# Mutating a minibinder against a Roseivirga DUF1330 protein

The starting design was a 70-residue minibinder with three helices, set against a DUF1330 domain-containing protein from Roseivirga.

Target sequence: MHINPTPEQQQQFMKMPDLGPVFMINMLKFKTDGLAKYQAYMKAVAPLIAEVGAELVWSGQPLSILIGPTDETLWDAVLIVKYPNKMALAQLGGHPDYPGHLRTDALVDSRLIATTELSLL

Starting binder: MNFEELSKEEKADIFIRYFLRDYEANYGEALTDEAIEILKDALYDFIDDLSDEEADEYIKEYLKKQAKKN

Predicted starting complex, target first:
């Protein structure tokens, strides 16, 4: 059960160099009725995401695990939110209106991975 | 003391104090001392990069929201 970052994970993230845009990869497992609760969270957080210059780039509903452990359960949603820089993510996290309780109430588990662009071609 | 009479640095100090409180409350965890110092430095740099007028506007709006949270 992983919903909020630990103090050590926060420190590790803050020590990371600022490399420009940050793409936050969310993988979510919902509680019963958790989709509706997460949609309420997204509605509440959307103006704050816009305020810090962030953008919901993509959201998807997983269909199946094509490659992976046979006993693994499917994530319920996957999202990518682009932040213009690391400070924008911090500003969202420190926003006085940030509706964190709505997110916590929706989820039984999650992953949140900070990424930067990688050129593979 | 009147907000308009404060220096930009004094305004930033007030802003950062409330920001750190909100940040810890929003995540439900205290930050490490090292994380606090890194975040403070980043917040000072952010405010310093704004013009004085932009910094005033930003900090005023942030603090206005603090009054409404009570």

The binder's first helix lay across the target's Ala90, Gln91, Gly93 and Gly94. The following loop and second helix covered the target's N-terminal stretch from Pro7 to Lys15, with that helix continuing to Met87. The third helix reached the target's loop at His95 and Pro96.

All structures and binding effects here were computed, not measured. Each variant carried mutations in the binder and was built on the running best.

## 1. Position 66

The binder bearing glutamine 66 to aspartate was predicted to outperform the running best, the starting design. In the third helix, Gln66 had only grazed the target's Pro96, whereas the shorter aspartate settled against it. That closer fit may have helped, although the binder's Lys65 lost its hydrogen bond to the target's His95. Asp66 was carried forward.

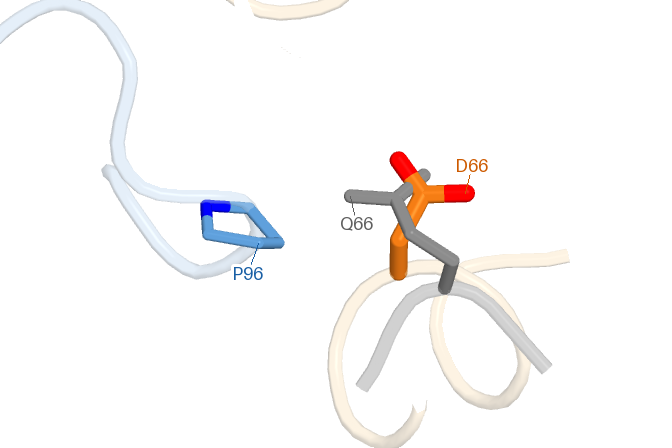
Glutamine 66 to aspartate beside the target's Pro96, with the old side chain gray, the new one orange and target residues blue. Only one of the repeated predictions is pictured each time, with dashes for its possible hydrogen bonds; the text counts only contacts that most of the models share.

## 2. Positions 27 and 31

Tyrosine 27 to leucine plus leucine 31 to tyrosine, versus the running best: weaker predicted binding. The first helix's Tyr27 had rested on the target's Pro5 and Gly93, and leucine lost that seat. In the loop, Tyr31 hydrogen-bonded to the target's Gln10 but gave up Met14. The binder's Tyr23 also came away from both those residues. Lost nonpolar contact plausibly outweighed the new bond, though either mutation could have been responsible.

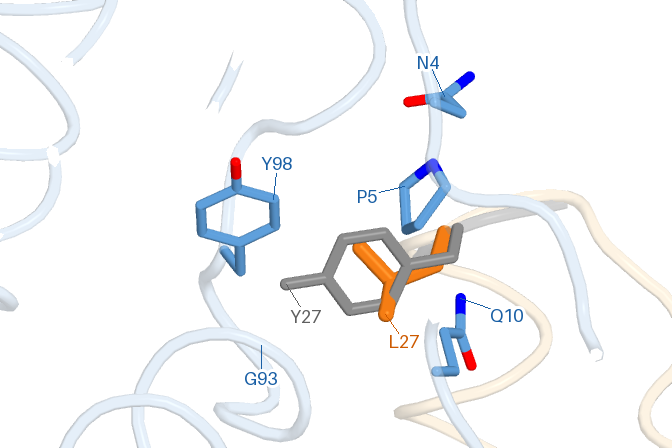
Tyrosine 27 to leucine near the target's Pro5, Gln10 and Gly93.

## 3. Position 46

Predicted affinity with phenylalanine 46 to glycine showed a large decline from the running best. From the second helix, the ring had covered the target's Met87 and Gln91, and glycine made no lasting contact. The binder's Ala42 picked up Met87 while Leu43 lost it. Removing the ring probably left this patch poorly filled, and glycine also tends to destabilize helices.

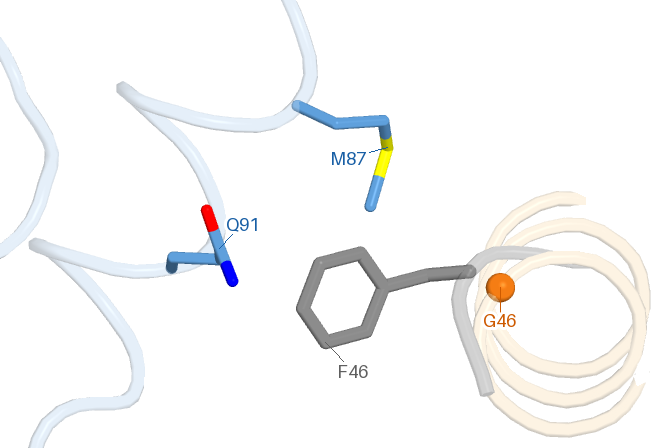
Phenylalanine 46 to glycine opposite the target's Met87 and Gln91.

## 4. Positions 23 and 65

The binder bearing tyrosine 23 to glutamine and lysine 65 to arginine was predicted to fall far short of the running best. It could not be placed reliably on the target, so its contacts were unknown. Tyr23 had bridged the target's Gln10 and Met14 on one side and Ala90, Gly93 and Gly94 on the other. Lys65 had formed a salt bridge with the target's Glu51. Since arginine keeps that charge, losing the central ring was the likelier cause, but neither mutation was tested alone.

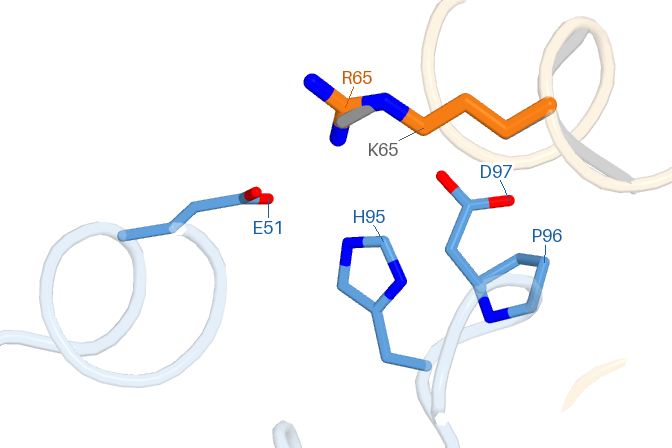
Lysine 65 to arginine, overlaid on the earlier design's pose, near the target's Glu51, His95 and Pro96.

## 5. Positions 22 and 27

Aspartate 22 to asparagine plus tyrosine 27 to phenylalanine, versus the running best: stronger predicted binding. Asn22, like the aspartate, only skimmed the target's Gly93, Gly94 and Pro96, and Phe27 stayed on the target's Pro5 and Gly93. The contacts therefore did not explain the gain. Shedding a charge and a hydroxyl may have made this face of the first helix easier to bury. Both mutations were kept.

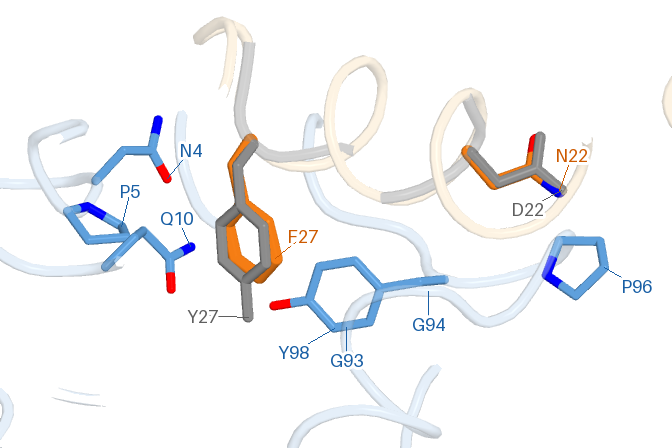
Tyrosine 27 to phenylalanine and aspartate 22 to asparagine near the target's Pro5, Gly93, Gly94 and Pro96.

## 6. Position 19

With phenylalanine 19 to valine, predicted affinity dropped steeply from the running best. This first-helix ring had lain against the target's Gln91 and Gly94, but valine scarcely reached Gly94. Farther off, the binder's Leu31, Phe46 and Lys65 lost their packing on the target's Met14, Met87 and Pro96, respectively. Glycine leaves a flat surface that a broad ring can cover, and the short, branched valine apparently could not.

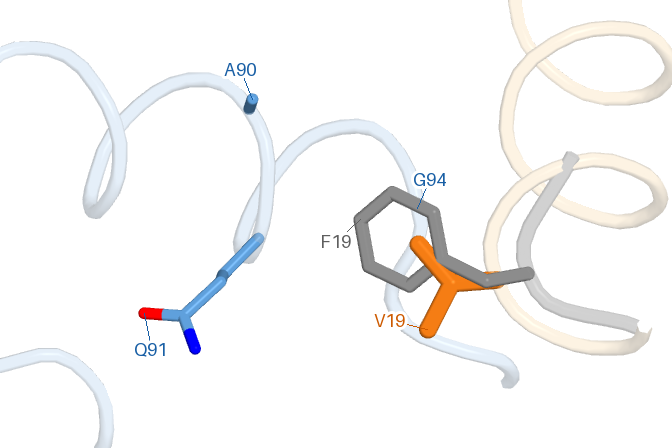
Phenylalanine 19 to valine facing the target's Ala90, Gln91 and Gly94.

## 7. Positions 22 and 32

The binder bearing asparagine 22 to tyrosine and threonine 32 to methionine was expected to bind much more weakly than the running best. Tyr22 leaned on the target's Gly94 and Pro96, while Met32 touched the target's Pro7, Glu8 and Gln11. However, the loop threonine's hydrogen bond to Gln11 disappeared, as did the one from the binder's Glu34. The binder's Asp66 also left Pro96. The added bulk may have disturbed the fit at either site.

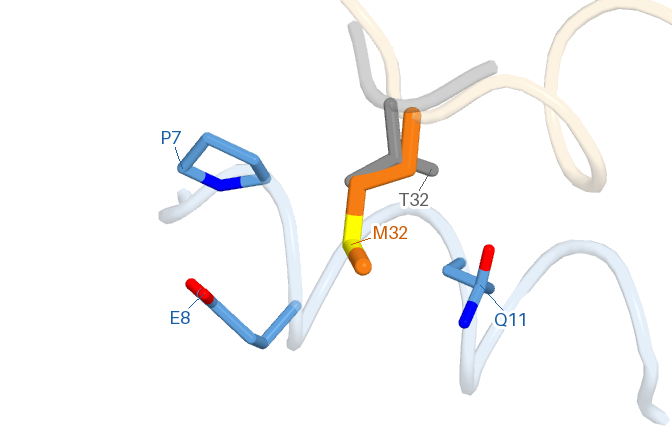
Threonine 32 to methionine beside the target's Pro7, Glu8 and Gln11.

## 8. Position 65

Lysine 65 to leucine, versus the running best: equivalent predicted binding. Leucine stayed against the target's Pro96 but gave up His95 and the salt bridge to Glu51. That third-helix charge pair seemed to add little, as is common where water competes for the charges. Lys65 was retained.

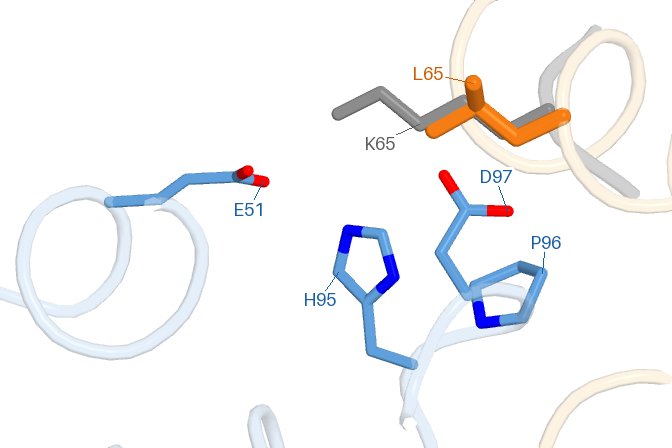
Lysine 65 to leucine near the target's Glu51, His95 and Pro96.

## 9. Positions 34 and 46

Predicted affinity with glutamate 34 to methionine and phenylalanine 46 to glycine declined from the running best. At the start of the second helix, Met34 still lay along the target's Gln11 and Lys15, without the glutamate's hydrogen bond or salt bridge. Gly46 again left the target's Met87 and Gln91, although the binder's Leu39 and Ala42 met Met87. Variant 3 pointed to the missing ring as the likely cause. This drop was milder, but the parent design differed, so methionine could not be credited.

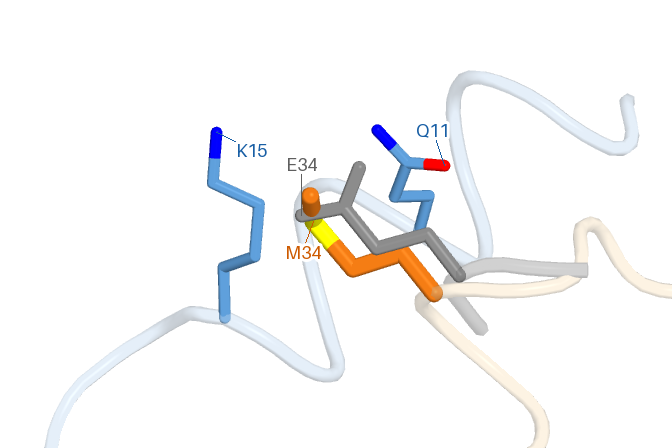
Glutamate 34 to methionine alongside the target's Gln11 and Lys15.

## 10. Positions 43 and 46

The binder bearing leucine 43 to isoleucine and phenylalanine 46 to tyrosine was predicted to perform like the running best. Ile43 loosened its contact with the target's Met87, while Tyr46 kept a ring there and hydrogen-bonded to the target's Gln91. The patch apparently accepted either aromatic, though a gain and a loss could have cancelled. Neither mutation was kept.

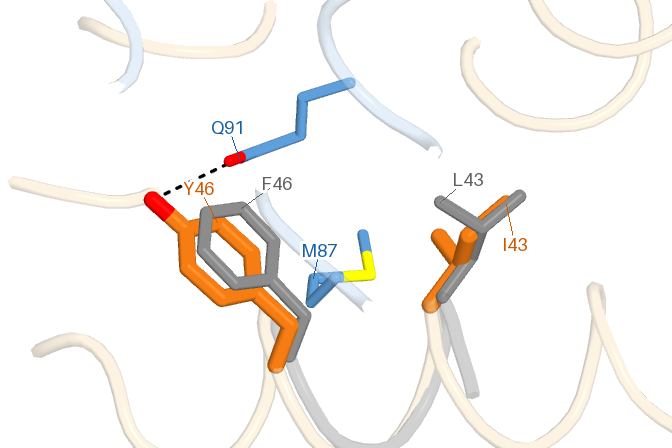
Phenylalanine 46 to tyrosine and leucine 43 to isoleucine by the target's Met87 and Gln91.

## 11. Position 62

Tyrosine 62 to histidine, versus the running best: far weaker predicted binding. From the third helix, tyrosine had hydrogen-bonded to the backbone of the target's Gly94 while resting on Pro96. Histidine touched the target's His95 and Pro96 but lost that bond, probably for lack of reach. The binder's Asn22 bonded to Gly94 instead, while Asn26 lost its bond to the His95 backbone. The rearranged network evidently did not replace the original.

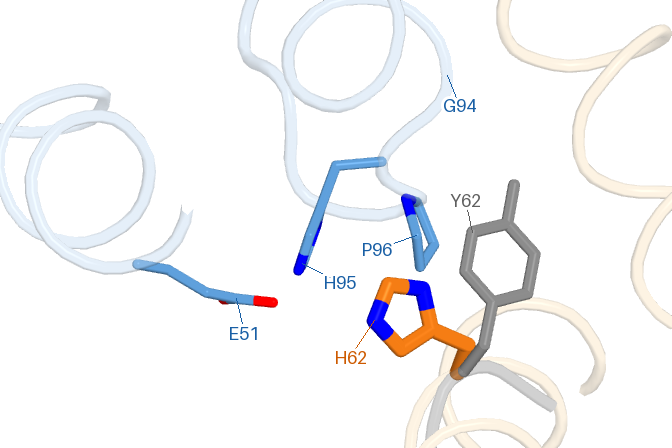
Tyrosine 62 to histidine near the target's Gly94, His95 and Pro96.

## 12. Position 58

Predicted affinity with tyrosine 58 to leucine did not depart from the running best. This third-helix tyrosine had hydrogen-bonded to the target's Gln91, and leucine made no persistent contact. Unlike the binder's Tyr62, it seemed dispensable, perhaps because its partner was a flexible side chain rather than backbone. Tyr58 stayed.

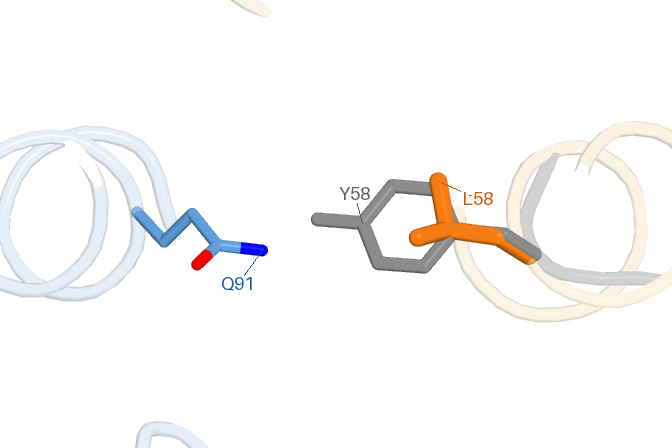
Tyrosine 58 to leucine opposite the target's Gln91.

## 13. Positions 26 and 31

The binder bearing asparagine 26 to leucine and leucine 31 to serine was predicted to underperform the running best by a wide margin. Near the end of the first helix, Asn26 had hydrogen-bonded to the backbone of the target's Gly93 and His95. Leucine could only nestle against the target's Gly93 and Tyr98. Ser31 traded packing on the target's Gln10 and Met14 for a hydrogen bond to Gln10. Both unpaired backbone groups and lost nonpolar cover were plausible causes.

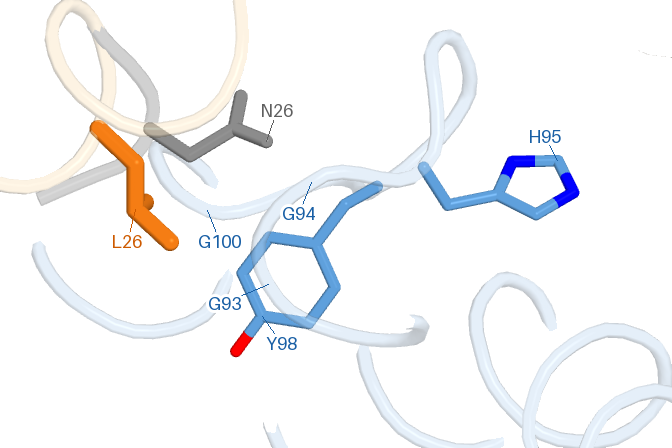
Asparagine 26 to leucine beside the target's Gly93, His95 and Tyr98.

## 14. Positions 31 and 35

Leucine 31 to phenylalanine plus alanine 35 to lysine, versus the running best: much weaker predicted binding. Phe31 shifted from the target's Met14 toward Pro7. Lys35, replacing a small residue tucked against the target's Gln11, gained a salt bridge to Glu8. Meanwhile the binder's Thr32 lost its bond to Gln11, and Tyr23 left Met14. Together, the larger side chains probably crowded a snug corner.

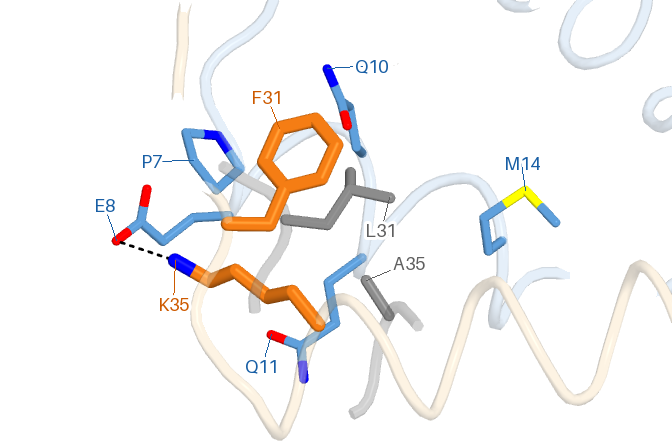
Alanine 35 to lysine and leucine 31 to phenylalanine near the target's Pro7, Glu8, Gln10, Gln11 and Met14.

## 15. Position 34

With glutamate 34 to lysine, predicted affinity was about level with the running best. Lysine still touched the target's Gln11, but the hydrogen bond there and the salt bridge to Lys15 were gone. Tolerance of a charge reversal suggested that these interactions mattered little. Glu34 remained.

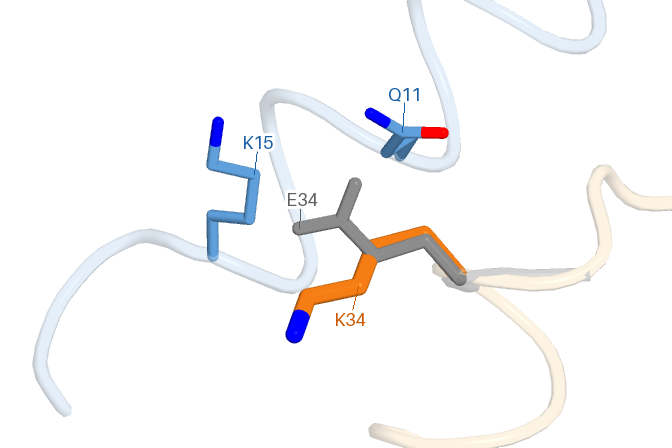
Glutamate 34 to lysine near the target's Gln11 and Lys15.

## 16. Positions 27 and 30

The binder bearing phenylalanine 27 to methionine and alanine 30 to proline was predicted to outperform the running best. Flexible Met27 kept the target's Pro5 and Gly93 and also reached Gln10. Pro30 only brushed the target's Pro7 and Gln10, though it may have stiffened the binder's loop. The gain came despite the binder's Tyr23 leaving Gln10 and Leu31 leaving Met14, so neither contact looked essential. Both mutations were carried forward, their shares unresolved.

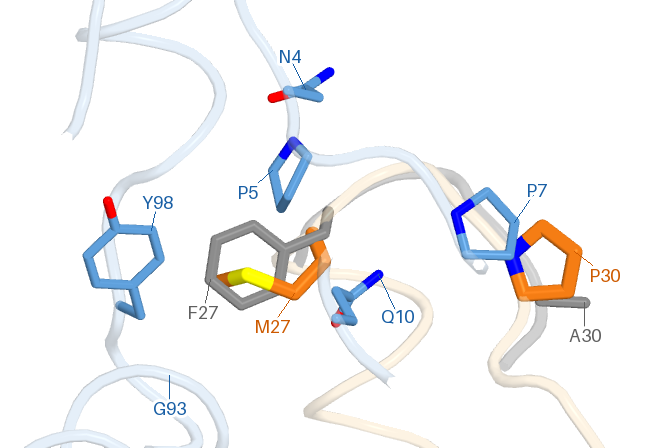
Phenylalanine 27 to methionine and alanine 30 to proline near the target's Pro5, Pro7, Gln10 and Gly93.

## 17. Positions 2 and 38

Asparagine 2 to lysine plus isoleucine 38 to leucine, versus the running best: equivalent predicted binding. Position 2 stayed clear of the target, and Leu38, in the second helix, met the target's Met14 and Lys15 just as isoleucine had. Either branched hydrocarbon seemed to suit that spot. Neither mutation was adopted.

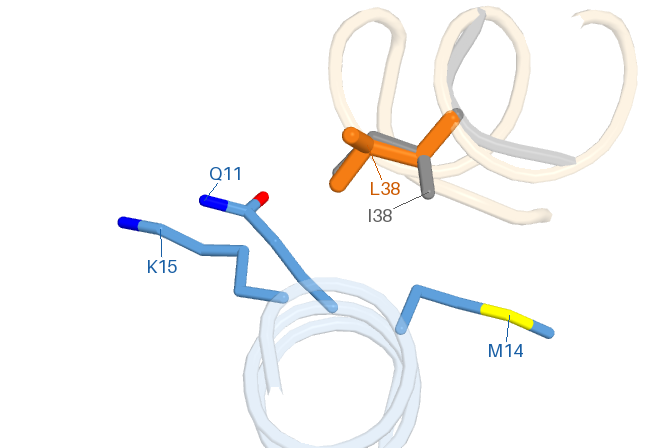
Isoleucine 38 to leucine against the target's Met14 and Lys15.

## 18. Positions 28 and 46

Predicted affinity with glycine 28 to valine and phenylalanine 46 to tyrosine was much the same as for the running best. Val28 firmed up the loop's faint contact with the target's Asn4, and Tyr46 again covered the target's Met87 and hydrogen-bonded to Gln91. As in variant 10, the extra bond came with no net benefit, and the running best stood.

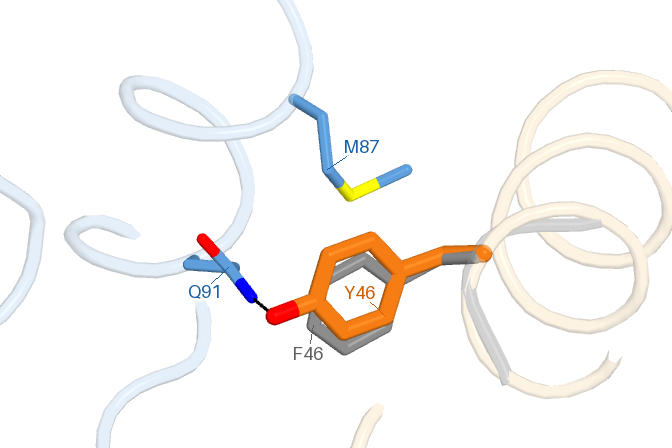
Phenylalanine 46 to tyrosine beside the target's Met87 and Gln91.

## What this target wants from a binder

The best design was variant 16, which differed from the start at Asn22, Met27, Pro30 and Asp66. It had a confidently modelled interface and was predicted to bind far better than the starting design.

Final binder: MNFEELSKEEKADIFIRYFLRNYEANMGEPLTDEAIEILKDALYDFIDDLSDEEADEYIKEYLKKDAKKN

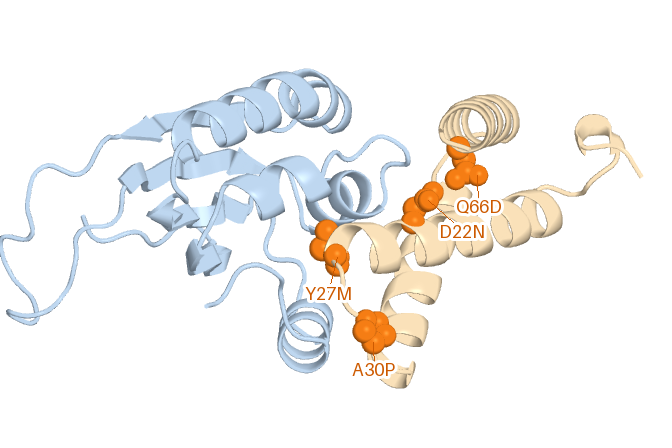
The final complex, with the target pale blue, the binder pale orange and side chains that differ from the start as orange spheres.

The predictions favored aromatic cover of the target's surface from Met87 to Gly94: phenylalanine at binder position 19, and phenylalanine or tyrosine at 46. They also favored the binder's Tyr62 hydrogen-bonding to the target's backbone. Its central Tyr23 and backbone-bonding Asn26 looked important too, though each was mutated only alongside another residue.

Around that core, the predictions preferred Asp66 against the target's Pro96, and the pairings of Asn22 with Phe27 and then Met27 with Pro30. The binder's Leu31, Thr32 and Ala35 seemed best left alone, while positions 34, 58 and 65 tolerated losing their polar interactions.

The changes to avoid, by these predictions, were shrinking the core rings, giving up hydrogen bonds to the target's backbone, and forcing bulk against its N-terminal helix.